Edits to a minibinder against molybdenum cofactor carrier

The target is molybdenum cofactor carrier, with the sequence: MGPDRLRKIVSGGQSGVDRAALDAAIEIGIPCGGWCPWDRYAEDGRIGDRYPLTETPSGETAQRTEWNVRDSGGTLVLTRGEPSGGTALTIRFAKALGRPILVVDLVDAGDPGEVGSWIRRNRIEILNVAGPRESKCPGIYGEASAFLRTVLGAPGKRASSGRRTSRTRRNRT

The starting binder is: GFTEEQLKIMFDILKPINDDLSAKPKFAGKEGLQKENEELLDNFVIIKIIYNGVMEAYRKALAQ

Structure prediction before any mutation:
């Protein structure tokens, strides 16, 4: 029962960072979901049915972006360099909706431990993951996948090591 | 909550504003984003949030 209450990963289902988040969640065994555009549009074709995404009424990517921010406890943005386009829009939706946001620039190698601390500190149960699509940032899928697997699947990290200290050691020693 | 009639008035006001914003060129430039447009982008985001919320509520009211 520690402070890490993460139970679901959501994204918009686009290539690049979105897809990496869904694939990492599936591989690790964390439930995933999220809003995607009407007709399951993505730049690499129709989003596959293996991803349990729900279509927004609009085909505008801005609507699914807003709703994933709105319907999550916080948003992790993975970027390479300065956020732009839809990634910058995600950041502004989070600010306008008063939702926690953390931006990690993978150029600087990022700190998975800081992401975990941020999730715990903000009591995030449903994490939205956003970032550029693959065509805009070639190679970002692989970088995001590696980073997210470290954040979500850290060895011995499943938050269990921090949970044992306060309860079991209090008086029985 | 708002009545159906109130939602219709709000929707009728917001729809042309939303359509005009959606038709504007992006803040894209080859030189990167223009930071002096931060207020415009914030206004764009706020209007989208309000419009999408009103549209969702209005559609629900019509379905009842």
């Amino acid at each position: 029962m520690g402070p890490d209450r993460l139970r679901k990963i959501v994204s918009g289902g686009q290539s690049g960072v979105d897809r990496a988040a869904l694939d990492a969640a599936i591989e690790i065994g964390i439930p995933c979901g999220g809003w995607c555009p009407w007709d399951r549009y993505a730049e690499d074709g129709r989003i596959g049915d293996r991803y349990p995404l729900t279509e927004t009424p609009s085909g505008e990517t801005a609507q699914r972006t807003e709703w994933n921010v709105r319907d999550s406890g916080g948003t992790l943005v993975l970027t390479r360099g300065e956020p732009s386009g839809g990634t910058a829009l995600t950041i502004r939706f989070a600010k306008a909706l008063g939702r926690p946001i953390l931006v990690v620039d993978l150029v600087d190698a990022g700190d998975p431990g800081e992401v975990g601390s941020w999730i715990r500190r903000n009591r995030i149960e449903i994490l939205n993951v956003a970032g550029p699509r693959e065509s805009k940032c070639p190679g970002i899928y692989g970088e995001a996948s590696a980073f997210l697997r470290t954040v979500l699947g850290a060895p011995g990290k499943r938050a269990s090591s921090g949970r044992r200290t306060s309860r079991t050691r209090r008086n029985r020693t | 909550g708002f009545t159906e009639e109130q939602l219709k008035i709000m929707f009728d006001i917001l729809k042309p504003i939303n359509d005009d914003l959606s038709a504007k060129p992006k803040f894209a430039g080859k030189e990167g984003l223009q930071k002096e447009n931060e207020e415009l982008l914030d206004n764009f985001v706020i209007i989208k949030i309000i419009y999408n919320g009103v549209m969702e509520a209005y559609r629900k009211a019509l379905a009842q």

All structures here are computed models of binder and target, and the outcomes are predictions drawn from them, not measurements.

Step 1. Problem: With the starting design as the current lead, what does V45W in the binder's second helix do? Solution: Computed binding goes down. Binder Val45 rests against Arg92 and Phe93 on a target helix, whereas the tryptophan variant cannot be placed reliably on the target. A plausible inference is that the indole ring is too large for a space that suits valine. Val45 stays.

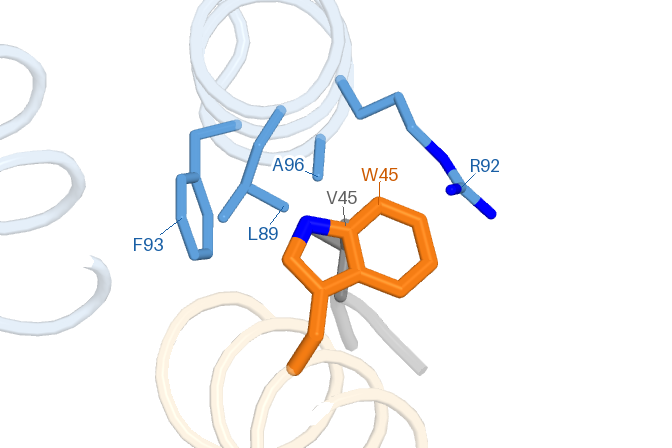
V45W near target Leu89, Arg92, Phe93 and Ala96, with the old side chain in gray, the new one in orange and target residues in blue. These views use one predicted model apiece and draw its polar contacts as dashes; the text goes by what most predictions agree on, which may be fewer bonds.

Step 2. Problem: How does V45Y fare at the same position? Solution: It is predicted to destabilize the complex. The model settles on no clear binding arrangement, so it cannot show what replaces valine's contacts with target Arg92 and Phe93. Both aromatic replacements fall short, suggesting that this site needs a compact side chain. The edit is dropped.

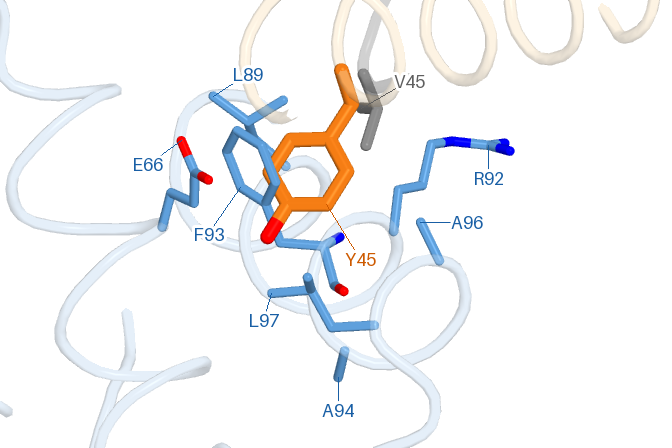
V45Y laid onto the earlier design's pose, with target residues including Leu89, Arg92 and Phe93.

Step 3. Problem: What follows from I49R, one turn farther along the helix? Solution: The variant is less likely to bind, by the model. Binder Ile49 lies against target Glu66, Phe93 and Leu97. Arginine could in principle pair with the glutamate, but no dependable complex emerges to support that idea. Placing a long, charged side chain beside the phenylalanine and leucine is probably costly. Ile49 is retained.

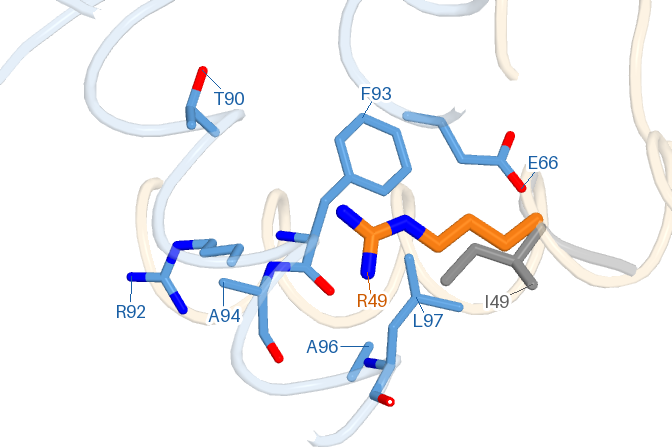
I49R superimposed on the earlier design's pose, among target residues including Glu66, Phe93 and Leu97.

Step 4. Problem: What is the effect of K35G+D42L, in the binder's loop and second helix respectively? Solution: The pair is predicted to be deleterious. In the current lead, Lys35 has no consistent target contact, while Asp42 forms a salt bridge with target Arg92. Leucine cannot make that bridge, and glycine may loosen the loop. The variant's placement is uncertain and neither edit is isolated, so either could be responsible. Both are discarded.

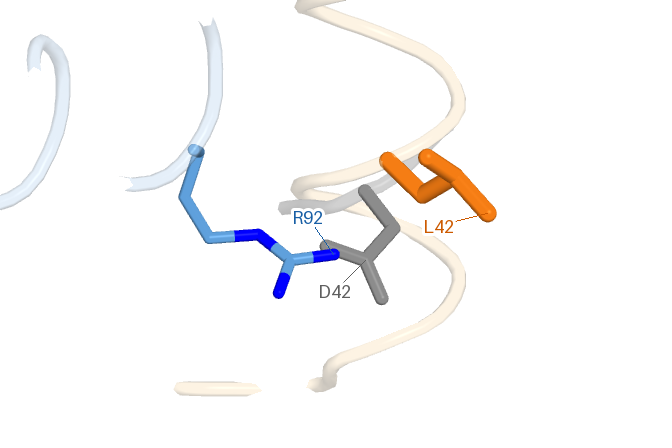
D42L beside target Arg92.

Step 5. Problem: How does I49K compare with the current lead? Solution: Computed binding falls. Isoleucine's fit against target Glu66, Phe93 and Leu97 gives way to a complex too uncertain to interpret. Lysine, like arginine, is flexible and positively charged, and the two results suggest that a well-shaped nonpolar side chain matters more here than a possible salt bridge. The lead is unchanged.

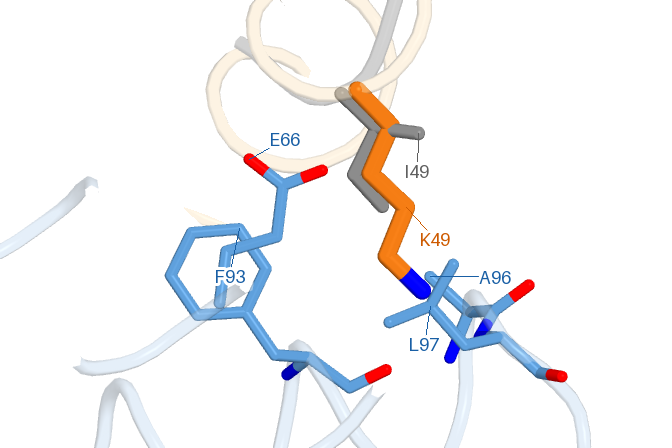
I49K laid onto the earlier design's pose, near target Glu66, Phe93, Ala96 and Leu97.

Step 6. Problem: What happens with E38P+K48Y, both in the second helix? Solution: Together they are predicted to destabilize the complex. Binder Glu38 lies along target Arg92 and pairs with its charge, while binder Lys48 forms a salt bridge with target Glu60 and touches Phe93. The edits remove both charges, and proline can also distort a helix. Without a trustworthy model of the variant complex, these remain possible causes. Neither edit is kept.

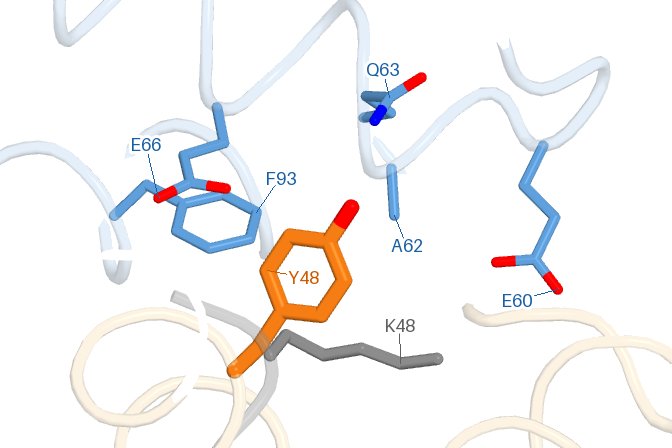
K48Y with target Glu60, Ala62, Gln63, Glu66 and Phe93.

Step 7. Problem: How does the design respond to E38Y+L41D? Solution: By the model, it becomes less likely to bind. Binder Glu38 and Leu41, about a helical turn apart, both meet target Arg92, supplying an opposite charge and a nonpolar surface respectively. The edits shift the charge to position 41 and put a ring at 38. This may spoil the fit around the arginine, though the new contacts are unresolved and the blame cannot be divided. The pair is set aside.

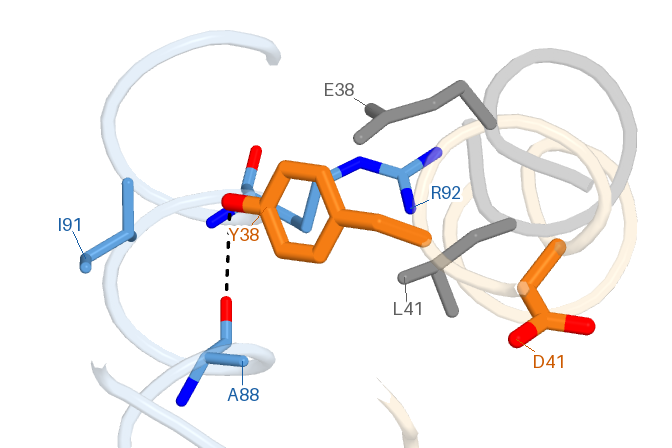
E38Y+L41D near target Ala88, Ile91 and Arg92.

Step 8. Problem: What does G29Q+Q34E do, in the first helix and the loop after it? Solution: Computed binding goes up. Neither binder position touches the target consistently before or after the edits, so the contacts do not explain the gain. Glutamine favors a helix more than glycine does and might steady the binder, but the new loop charge could matter as well. Both edits enter the current lead.

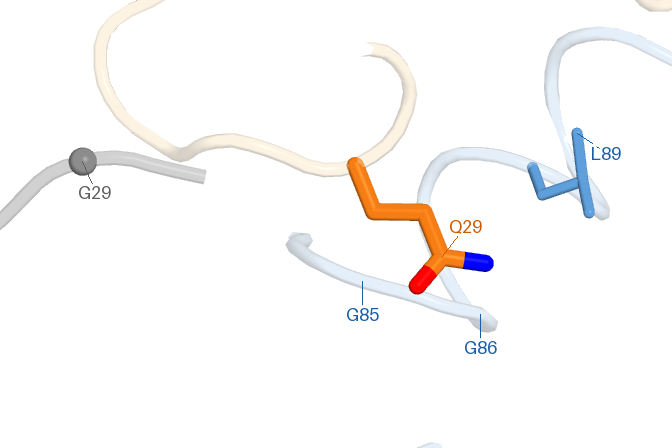
G29Q with the old binder laid onto the new pose, near target Gly85, Gly86 and Leu89.

Step 9. Problem: What results from Q29L+I49L, one edit in each helix? Solution: The combination is predicted to be strongly deleterious. Binder Gln29 has no lasting target contact, whereas Ile49 sits against target Glu66, Phe93 and Leu97. The variant has no well-defined docking position. Leucine is nonpolar like isoleucine but branches differently, so shape may matter at 49, although an effect of Q29L cannot be excluded. The lead keeps Gln29 and Ile49.

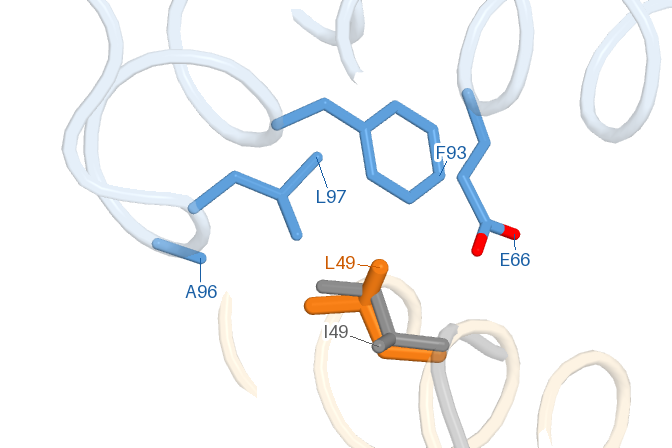
I49L beside target Glu66, Phe93, Ala96 and Leu97.

Step 10. Problem: How does S22T+Q29N in the first helix fare? Solution: It is predicted to be roughly neutral. Binder Ser22 hydrogen-bonds to target Glu60, and threonine, which also carries a hydroxyl, preserves that bond while adding some packing against the same residue. Binder position 29 makes no regular contact with either amide. These conservative edits appear to be tolerated together, but they are not carried forward.

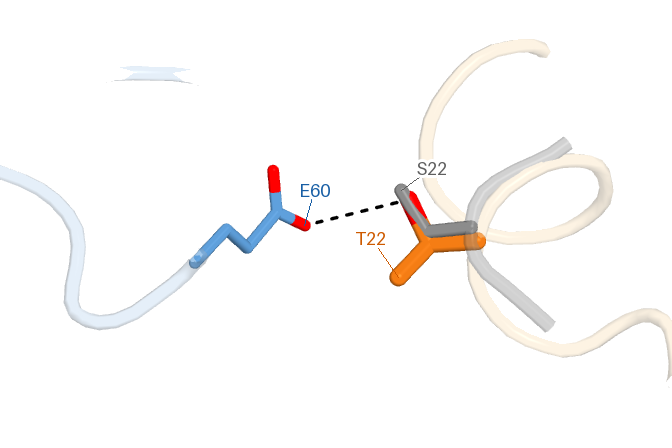
S22T next to target Glu60.

Step 11. Problem: What is the effect of R59L, near the end of the second helix? Solution: Computed binding rises sharply. Both the old arginine and the new leucine touch Pro57 in a target loop. Leucine plausibly suits the nonpolar proline ring better, covering it without bringing a charge along. Elsewhere, binder Lys30 and Leu33 gain contact with target Gly85, so a shift in how the binder sits may contribute. R59L joins the current lead.

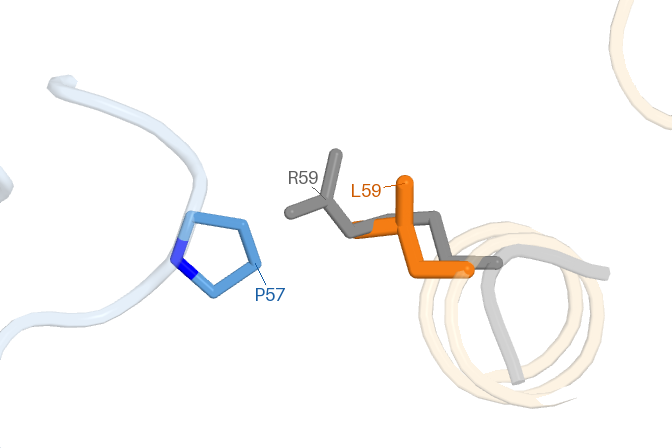
R59L beside target Pro57.

Step 12. Problem: What does P25V do within the first helix? Solution: It is predicted to stabilize the complex greatly. Neither proline nor valine here holds a contact with the target, so the effect is probably indirect: valine restores the backbone NH that proline lacks, which may make the helix more regular. The interface also rearranges. Binder Gln29, Phe44 and Asn52 gain contacts with target Gly85, Ala62 and Trp67, respectively. Binder Asn18 loses its hydrogen bond to target Glu60, and binder Lys30 and Leu33 leave target Gly85. The variant becomes the current lead.

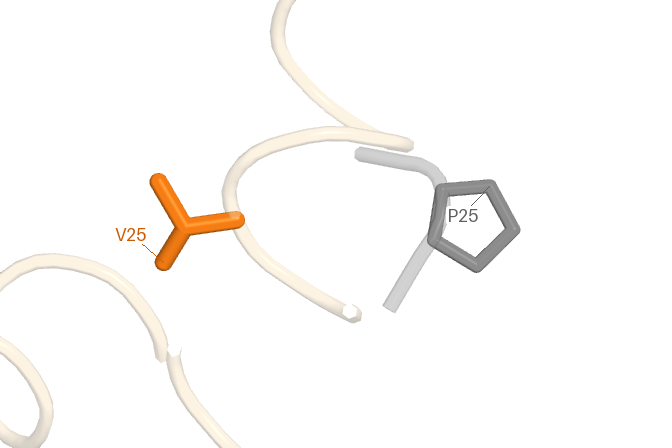
P25V with the old binder laid onto the new pose and no target residue close enough to draw.

Step 13. Problem: How does N18L, earlier in that helix, compare? Solution: The model makes this variant far less likely to bind. Binder Asn18 only grazes target Glu60 by now, and leucine has no consistent target contact. So small a change does not explain so large a loss, though the polar side chain may help the binder's shape or positioning. Asn18 stays.

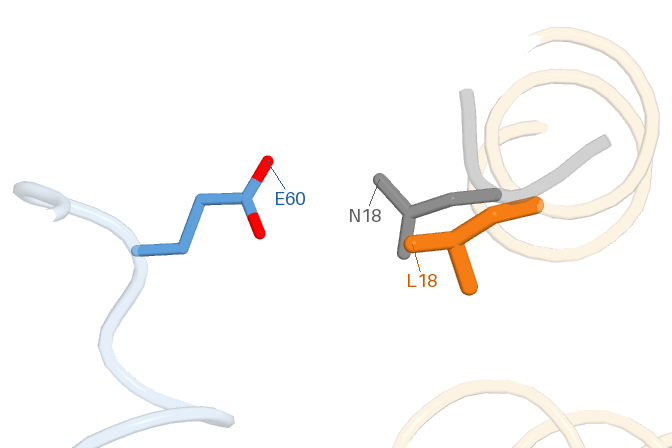
N18L near target Glu60.

Step 14. Problem: What happens with N52F in the second helix? Solution: Computed binding is about unchanged. Binder Asn52 hydrogen-bonds to target Gln63 and Glu66 and nestles against Gln63 and Trp67. Phenylalanine instead lies against target Glu60, Ala62 and Gln63. Binder Phe44 loses contact with target Ala62, while binder Asp19 is no longer close to the like charge of target Glu60. New packing and reduced repulsion may offset what is lost. The lead retains Asn52.

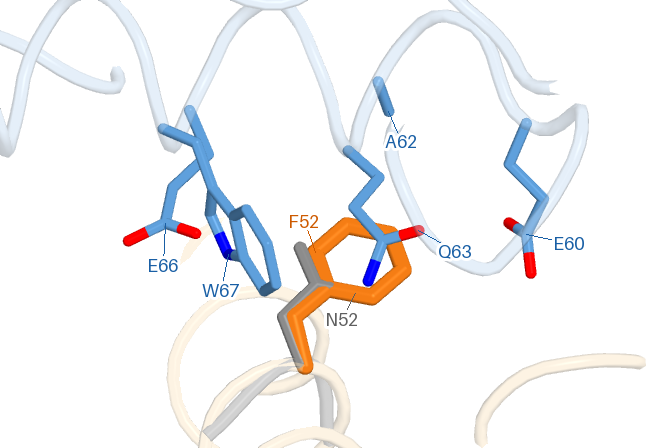
N52F among target Glu60, Ala62, Gln63, Glu66 and Trp67.

Step 15. Problem: What follows from E56T+L59F, toward the end of the second helix? Solution: A large destabilization of the complex is predicted. Binder Glu56 lies against target Trp67 and forms a salt bridge with Arg70, whereas the shorter, uncharged threonine merely brushes Trp67. Binder Phe59 fails to keep leucine's contact with target Pro57, perhaps because its ring fits poorly. Binder Asn52 and Met55 also lose touch with target Trp67 and Pro57, respectively. Either edit could drive the loss, and neither is adopted.

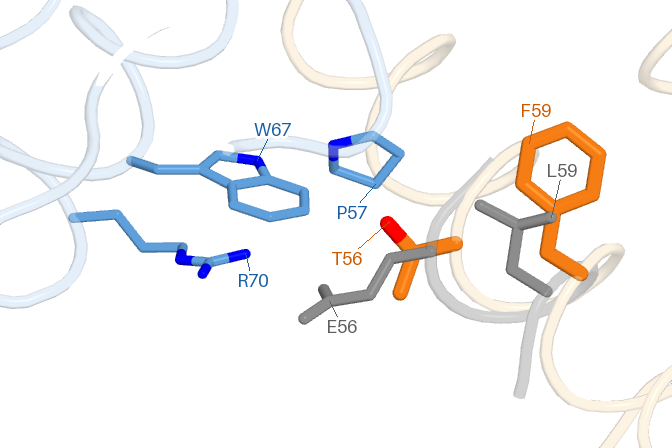
E56T+L59F with target Pro57, Trp67 and Arg70.

Step 16. Problem: What does L41D do on its own? Solution: Computed binding drops steeply. Binder Leu41 rests against target Arg92, while aspartate touches both Leu89 and Arg92 on the target and adds a salt bridge to the latter. The contacts alone would suggest a gain. A possible explanation is that the bridge does not repay the cost of stripping water from aspartate and losing leucine's nonpolar surface, especially with binder Asp42 already paired to that arginine. This also fits step 7. Leu41 is kept.

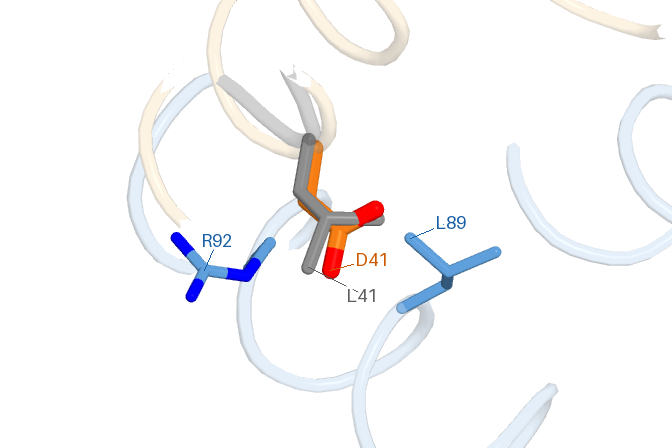
L41D beside target Leu89 and Arg92.

The best design overall carries G29Q+Q34E+R59L+P25V and is, by the model, far more likely to bind than the start, with a confidently predicted interface. Its sequence is: GFTEEQLKIMFDILKPINDDLSAKVKFAQKEGLEKENEELLDNFVIIKIIYNGVMEAYLKALAQ

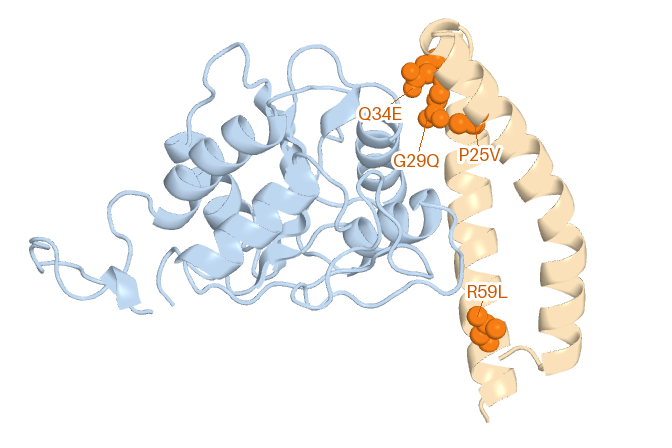
The whole final complex, with the target in pale blue, the binder in pale orange and side chains that differ from the start as orange spheres.

The predictions favor an interface carried mainly by the binder's second helix. Its nonpolar Leu41, Phe44, Val45 and Ile49 cover the target surface formed by Leu89, Arg92, Phe93 and Leu97, with compact valine preferred at 45 and isoleucine at 49. Around them, binder Asp42, Lys48 and Glu56 supply opposite charges to target Arg92, Glu60 and Arg70. Binder position 52 accepts either hydrogen-bonding asparagine or aromatic phenylalanine. At target Pro57, leucine is favored over arginine at binder position 59, alongside Met55.

In the supporting first helix and loop, the predictions favor valine over proline at 25, asparagine over leucine at 18, and Gln29 with Glu34 as a pair, which in the final model meets the target loop at Ser84 and Gly85. They argue against large aromatics at binder position 45, positive charges at 49 and aspartate at 41, even when it forms a salt bridge. Removing the existing salt bridges also looks unfavorable, though that evidence comes only from paired edits.